The starting design was a 78-residue minibinder modelled against the β-sheet of an IS200-like transposase from Pseudomonadota, of which the target sequence may represent a single domain.

Target sequence: MSKPLRIEFSGALYHVTSRGNARGVIYCDDTDRRNYLALLGEVCNDFNWACHAYCLMDNHYHLLVETGDATLSRGMRQLNGVYTQYFNRTHRRVGHLYQGALKRY

Starting design: MKKEEIELDEKNLKELEKKAKKVLKKYKMEEGDYVRVFKDKMTKEEKKILFVYALAASGGKRIKIYLENGVIEAEIFN

A model of the two together, with the target as the first chain:
């Protein structure tokens, strides 16, 4: 049921969302949210993104991200991957945190 | 810091949809497709409208919106 748009443009605005596996929590508390946002900031600097909006729910997130370069997939992979390592270490989990491929509009 | 709270009842959802569709039409965009916006002419308010509309489509009963250092933070409640 996926309709991935594989086209990445310089200067494009994306609504990005992803959800925890089995509807699992991806932020247990505000400390987790702050760590996620810190990583998002690093990714934005590294990939020349501007984050215009975010909503961090217990089991999913929404971001409004403007890319300077065509780097959305690489940047999101880094963000979600590094956050997963943090989350698993902090909460003594193993395995994938997010379900499936990145969704965007 | 500016704080806004929106109940996602039928009336407010219709108004939000109307506002979002107006923004999409202004920029010749289709719903769920932001890829075509690559100019810096969209205002912060227009970006907020599109973002909040996308959040409303995800479900929930109420949205709180904060403007923090030029970035929109939102929370969705049941």
């Amino acid at each position: 049921m996926s309709k991935p748009l594989r086209i990445e443009f310089s200067g494009a605005l994306y609504h990005v969302t992803s959800r925890g596996n089995a509807r699992g929590v991806i932020y247990c508390d505000d400390t987790d949210r702050r760590n996620y946002l810190a990583l998002l900031g690093e990714v934005c600097n590294d990939f020349n993104w501007a984050c215009h909006a975010y909503c961090l729910m217990d089991n999913h997130y929404h971001l409004l991200v403007e890319t300077g370069d065509a780097t959305l997939s690489r940047g999101m992979r880094q963000l979600n991957g590094v956050y997963t390592q943090y989350f698993n270490r902090t909460h003594r989990r193993v395995g994938h945190l997010y379900q499936g491929a990145l969704k965007r509009y | 810091m500016k704080k806004e709270e929106i109940e996602l009842d039928e009336k407010n959802l219709k108004e939000l949809e109307k506002k979002a569709k107006k923004v999409l039409k202004k920029y010749k965009m289709e719903e769920g497709d932001y890829v075509r916006v690559f100019k810096d002419k969209m205002t912060k308010e227009e970006k907020k409208i599109l973002f909040v509309y996308a959040l409303a489509a995800s479900g929930g009963k109420r949205i709180k919106i904060y403007l923090e250092n030029g970035v929109i933070e939102a929370e969705i409640f049941n």

The binder's fifth strand paired with a target strand, I72 and A74 making backbone hydrogen bonds along target H52 and Y54. Its second helix lay across the sheet, presenting K47, F51, A54 and L55, while binder Y34 and V37 met the target strand running from L13 to H15. All structures and changes in binding described here were computed, and none was measured.

In the first round, Y34F was predicted to be tolerated, with no real change in binding. The loop tyrosine had rested against target Y14 and H15 and shared a backbone hydrogen bond with target Y105. Phenylalanine lay against target R104 and Y105 instead, and binder F51 lost touch with target H15. The exchange apparently came out even, and the starting design remained the current lead.

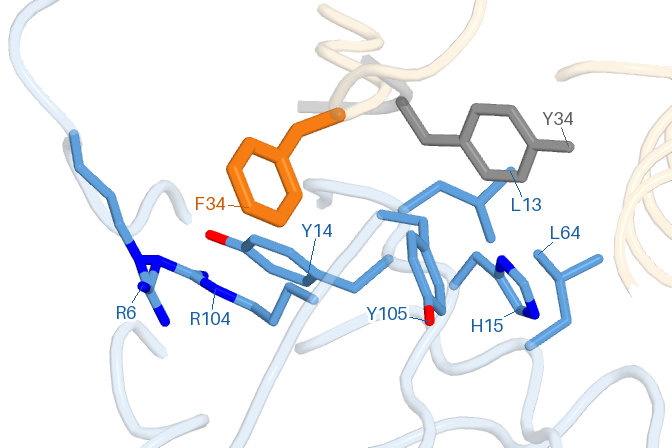
Binder Y34F, with the old side chain in gray, the new one in orange and target residues, including Y14, H15, R104 and Y105, in blue. Only one of the repeated predictions is pictured each time, with dashes for its possible hydrogen bonds; the text goes by what most predictions agree on, which may be fewer bonds.

Round two introduced L55W, which was predicted to be severely damaging. Leucine had reached from the second helix to target C55 and H62, whereas the tryptophan variant could not be placed reliably on the target. The large, rigid indole probably did not fit between helix and sheet.

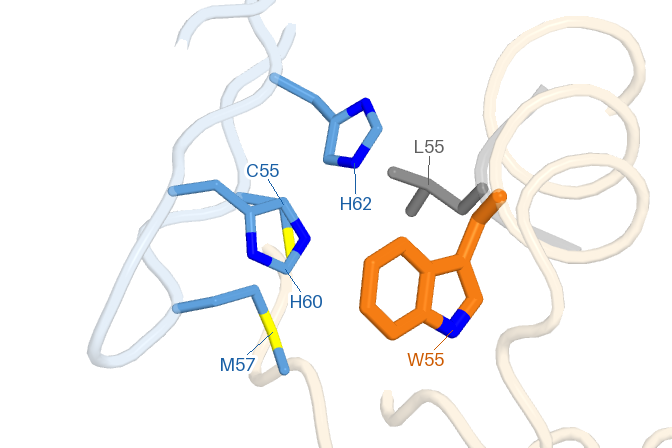
L55W laid onto the earlier pose, beside target C55, M57, H60 and H62.

L55Y, in round three, was likewise predicted to be severely damaging. Leucine's fit against target C55 and H62 again gave way to an uncertain binding mode, suggesting that this site suited a compact aliphatic group better than an aromatic ring. Leucine was retained.

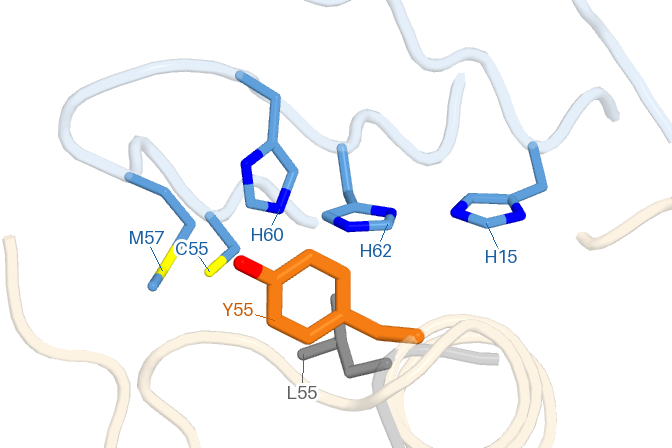
L55Y laid onto the earlier pose, near target H15, C55, M57 and H62.

Round four tested I72V, a mutation predicted to be damaging. Isoleucine had touched target A53 while its backbone bonded to target H52 and Y54; with valine, no dependable complex emerged. Since valine suits strands well, the cost more plausibly came from reduced side-chain packing, and the mutation was dropped.

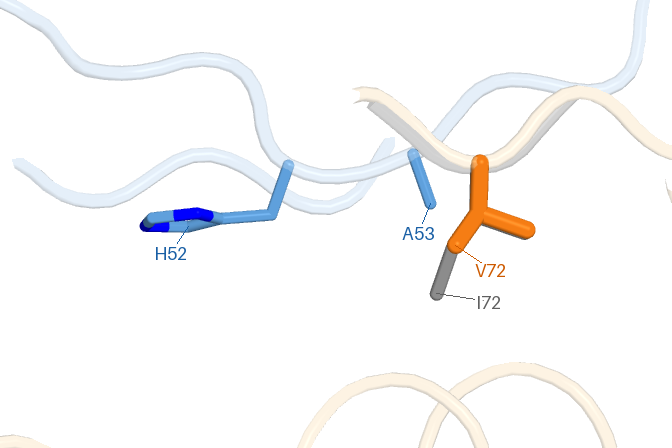
I72V with target H52 and A53.

For F51L, in round five, the predicted effect was severely damaging. The phenylalanine had sat at the centre of the interface, among target H15, A53, Y54, C55, H62, L63 and L64. The leucine variant had no convincing placement and was discarded. A smaller, branched side chain presumably could not cover the surface that the flat ring had spanned.

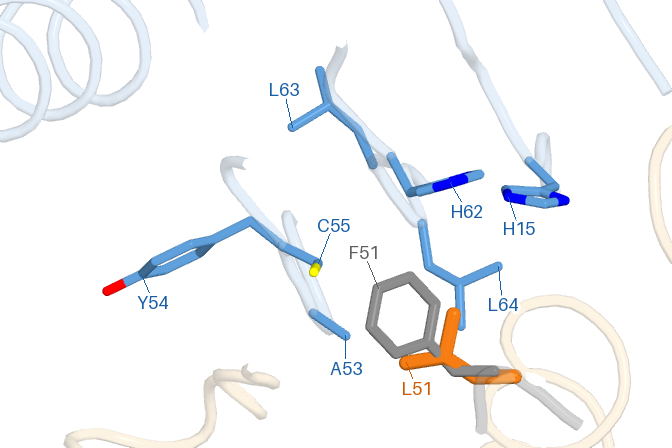
F51L among target H15, A53, Y54, C55, H62, L63 and L64.

In round six, E73R was predicted to be advantageous, and the variant became the current lead. Glutamate on the fifth strand had both leaned against target Y54 and hydrogen-bonded to it, while arginine kept only the packing. Arginine can interact favorably with aromatic rings, and the charge reversal may have mattered, but the contacts alone did not explain the gain.

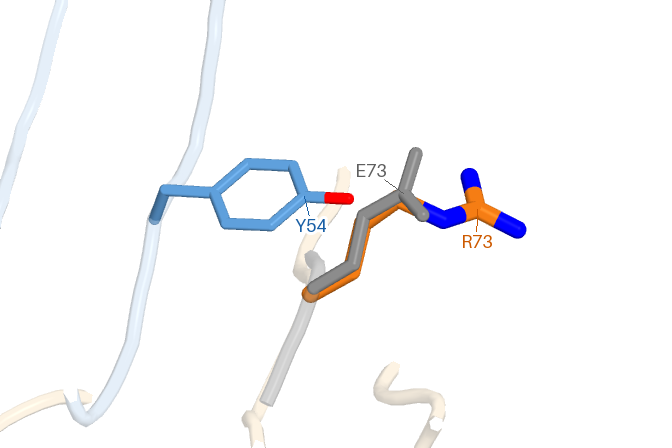
E73R beside target Y54.

Round seven combined F38Y, A54L, L55E and G70P, which together were predicted to be severely damaging. Binder A54 had touched target H15, and binder L55 target C55 and H62, whereas F38 and G70 had lacked stable partners. The variant could not be positioned with confidence and was set aside. Burying a carboxylate in place of leucine was a likely cause, although crowding at position 54 or backbone strain from proline could have contributed.

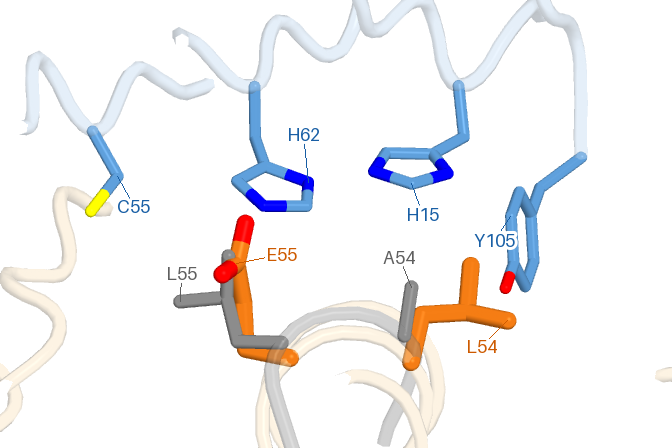
L55E and A54L laid onto the earlier pose, with target H15, C55, H62 and Y105.

R36Y, L55M, V71R and A74R followed in round eight and were also predicted to be severely damaging. Binder R36 had only grazed target F9, but L55 had occupied the helix interface, and V71 and A74 had engaged target Y54 through packing and a backbone bond, respectively. No reliable complex remained. The long, charged arginines may have disturbed the strand pairing, though no single mutation could be blamed, and none was kept.

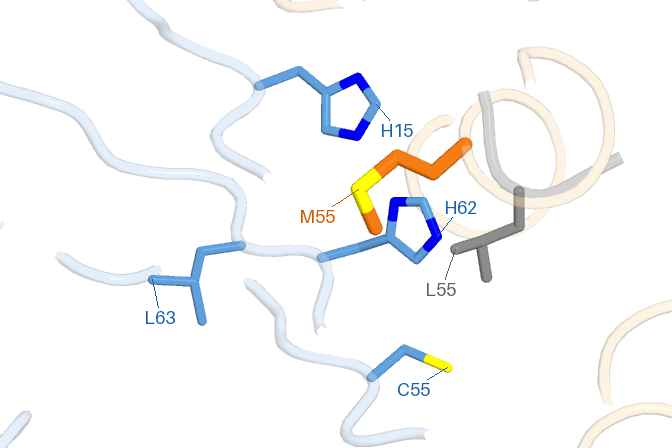
L55M with target H15, C55, H62 and L63.

Round nine paired F38H with I72A and was predicted to be damaging, leaving the current lead unchanged. Position 38 had no persistent contact before or after. Alanine preserved the backbone bonds to target H52 and Y54 and still touched target A53; binder K47 even gained a salt bridge to target E66, and binder A74 a contact with target C55. These contacts did not account for the decline, although it fitted the earlier suggestion that shortening I72 was costly.

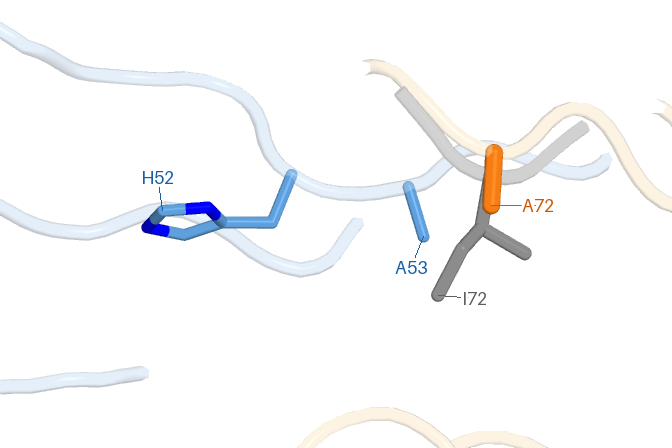
I72A with target H52 and A53.

In round ten, M29I, V35I, K41N and M42P were jointly predicted to be advantageous, and all were carried forward. The new loop asparagine hydrogen-bonded to target E66, and binder A74 reached target C55. Meanwhile the hold on target L13 loosened: binder position 35 lost its backbone bond to it, V37 lost its packing, and P42 merely brushed where methionine had packed. Binder I35 lightly touched target Y14 and Y105, while I29 made no lasting contact. The new hydrogen bond or a stiffer loop may have helped, but the contributions could not be separated.

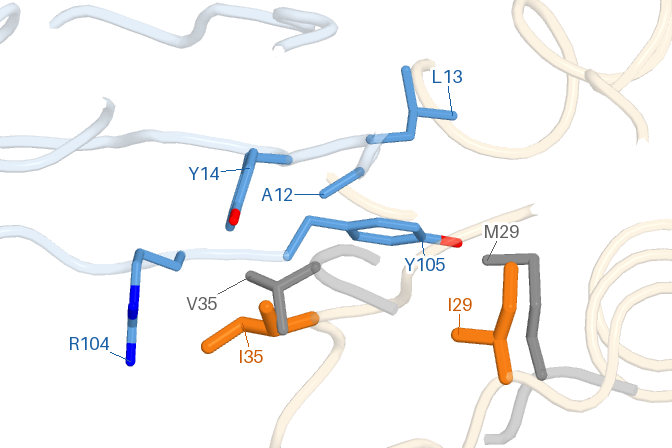
V35I and M29I, with target A12, L13, Y14, R104 and Y105.

The eleventh round, comprising L24Y, I35Y, D40N and F51A, was predicted to be severely damaging and was not retained. Binder L24 and D40 had made no regular contact and I35 very little, whereas F51 had covered the target sheet from H15 to C55. Removing that ring was the likeliest reason the variant found no settled position, in keeping with F51L.

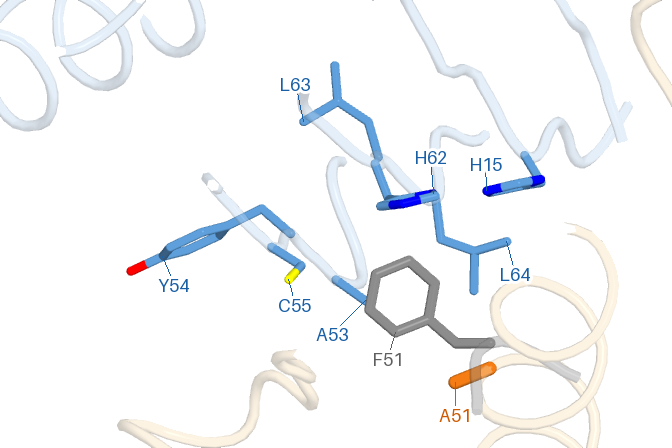
F51A laid onto the earlier pose, among target residues including H15, Y54, C55, H62 and L64.

Round twelve brought V37I and L50A, a pair predicted to be damaging and therefore dropped. The binder shifted, and the faint contact of position 37 moved from target G11 and A12 to L13. Neither residue at position 50 consistently met the target, so alanine may have acted indirectly, by loosening the binder's own packing around its second helix.

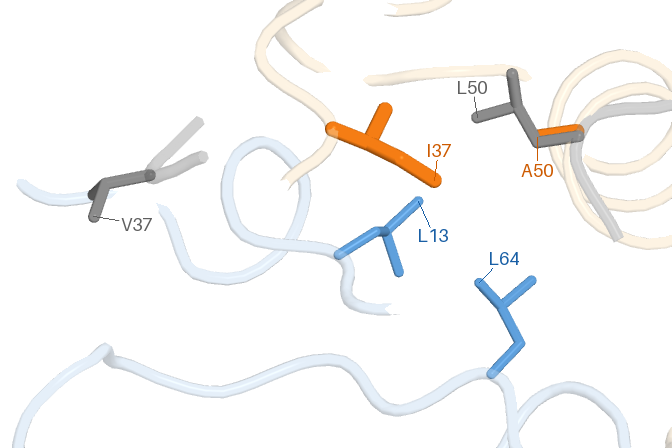
V37I and L50A, with the old binder laid onto the new pose, near target L13 and L64.

F38Y alone, in round thirteen, was predicted to be advantageous and entered the current lead. Phenylalanine on the third strand had skimmed target G11, and tyrosine had no stable partner, so the contacts offered no explanation. The same mutation had been part of round seven, showing how a rejected combination could contain a change useful in another setting.

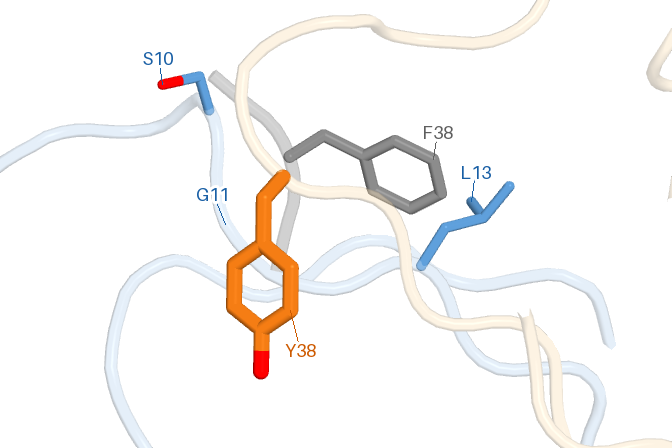
F38Y with target S10, G11 and L13.

Round fourteen introduced E30Y and Y34D, which were predicted to be advantageous and were both adopted. Binder Y30 lay against target I7, where glutamate had lacked a partner. D34 gave up tyrosine's packing against target Y14 and H15 and formed a backbone hydrogen bond with target T17, while binder I29 and V37 closed on target F9. In this design, binder R36 and Y38 also bonded through their backbones to target H15 and L13, respectively. The gain plausibly reflected this extended strand pairing and the adjoining hydrophobic cluster, though neither mutation was tested alone.

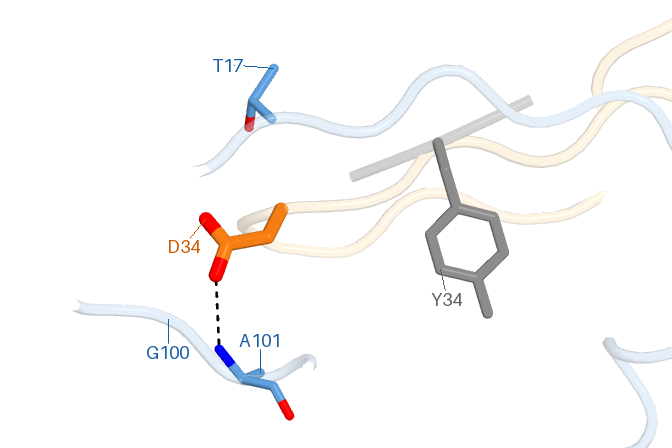
Y34D, with the old binder laid onto the new pose, near target T17, G100 and A101.

In round fifteen, the set D34F, I35P, V37S and A74F was predicted to be severely damaging and was rejected. Binder D34 and A74 had made backbone bonds to target T17 and Y54, while I35 and V37 had between them covered target I7, F9 and Y14. No trustworthy arrangement survived. Proline, lacking an amide hydrogen, may have distorted the strand, serine offered less hydrophobic surface, and either phenylalanine could have caused crowding.

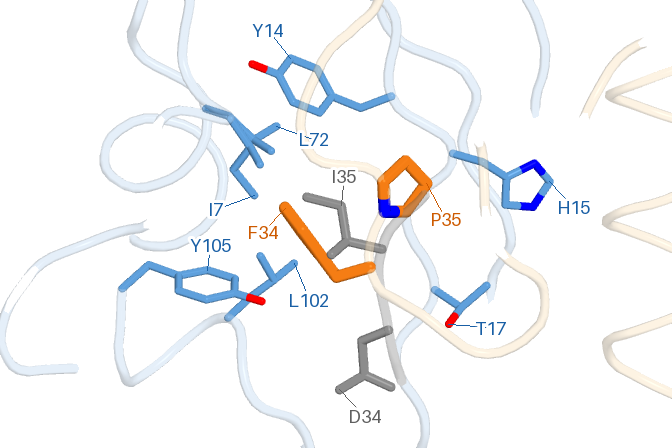
D34F and I35P laid onto the earlier pose, with target residues including I7, Y14, H15 and T17.

Y30V and P42Y, in round sixteen, were predicted to be severely damaging as well, and the current lead stood. Binder Y30 had rested on target I7, and P42 by then on target L13, but the variant's placement was uncertain. Valine may have been too short to reach, or the loop may have needed proline's rigidity.

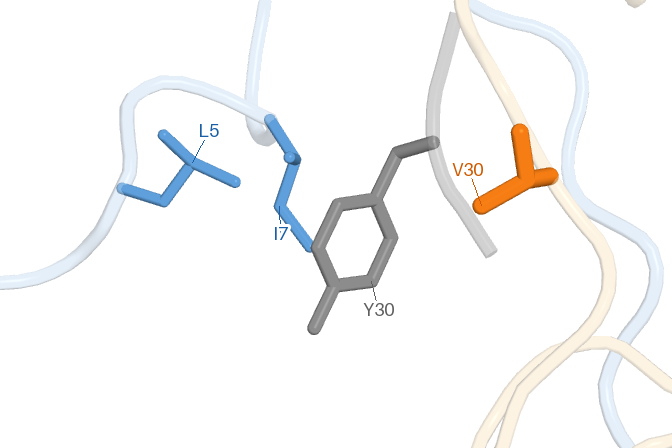
Y30V laid onto the earlier pose, beside target L5 and I7.

Round seventeen tested I29L, D34F, R36F and Y38P, and the predicted result was severely damaging. The backbone bonds to target T17, H15 and L13 all disappeared, leaving binder F34 against target Y14 and binder F36 just reaching target L13. Binder positions 29, 30, 37 and 51 also lost their respective contacts with target F9, I7, Y14 and H15. Proline within the paired strand was a reasonable suspect, although its effect was not isolated.

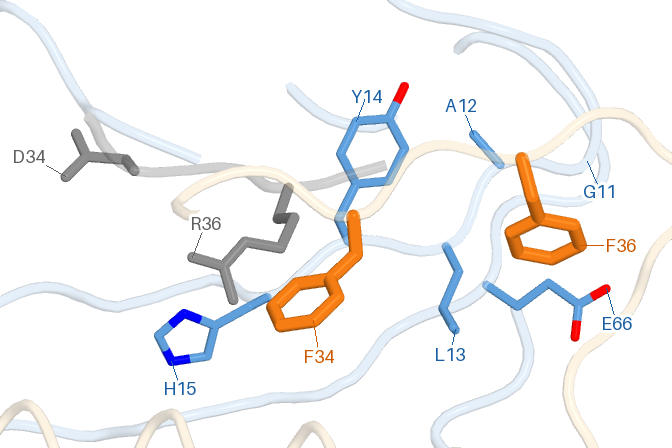
D34F and R36F, with the old binder laid onto the new pose, near target residues including L13, Y14 and H15.

The best design overall was thus that of round fourteen, carrying M29I, E30Y, Y34D, V35I, F38Y, K41N, M42P and E73R. It was predicted to bind far better than the starting design, with a confidently modelled interface.

Final design: MKKEEIELDEKNLKELEKKAKKVLKKYKIYEGDDIRVYKDNPTKEEKKILFVYALAASGGKRIKIYLENGVIRAEIFN

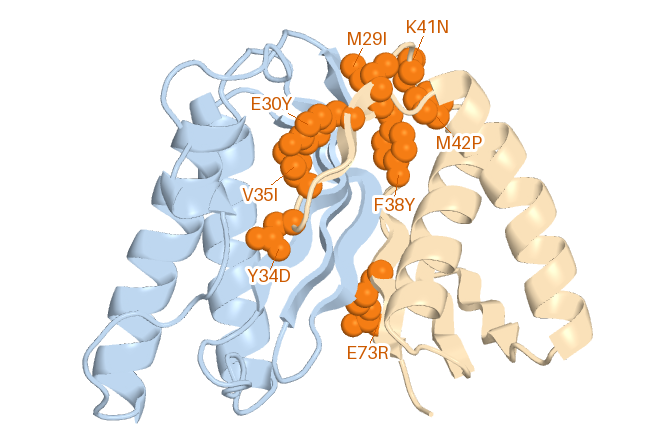
The whole final complex, with the target in pale blue, the binder in pale orange and side chains that differ from the start as orange spheres.

Taken together, the predictions favored a binder that paired with the target sheet on two sides and covered the face between them. Binder positions 34, 36 and 38 supplied backbone bonds to target T17, H15 and L13, and positions 72 and 74 did so to target H52 and Y54. Single mutations gave the clearest side-chain preferences: an aromatic ring at binder position 51, leucine at 55, isoleucine at 72, arginine over glutamate at 73 and tyrosine over phenylalanine at 38. Less direct evidence supported hydrophobic or aromatic residues at 29, 30, 35 and 37 against target I7, F9 and Y14, with aspartate at 34 and proline at 42. The predictions disfavored shrinking binder F51 or I72 and placing aromatics at 55. Judging only from combined mutations, they also argued against charge at 55, bulk at 74 and proline within the paired third strand.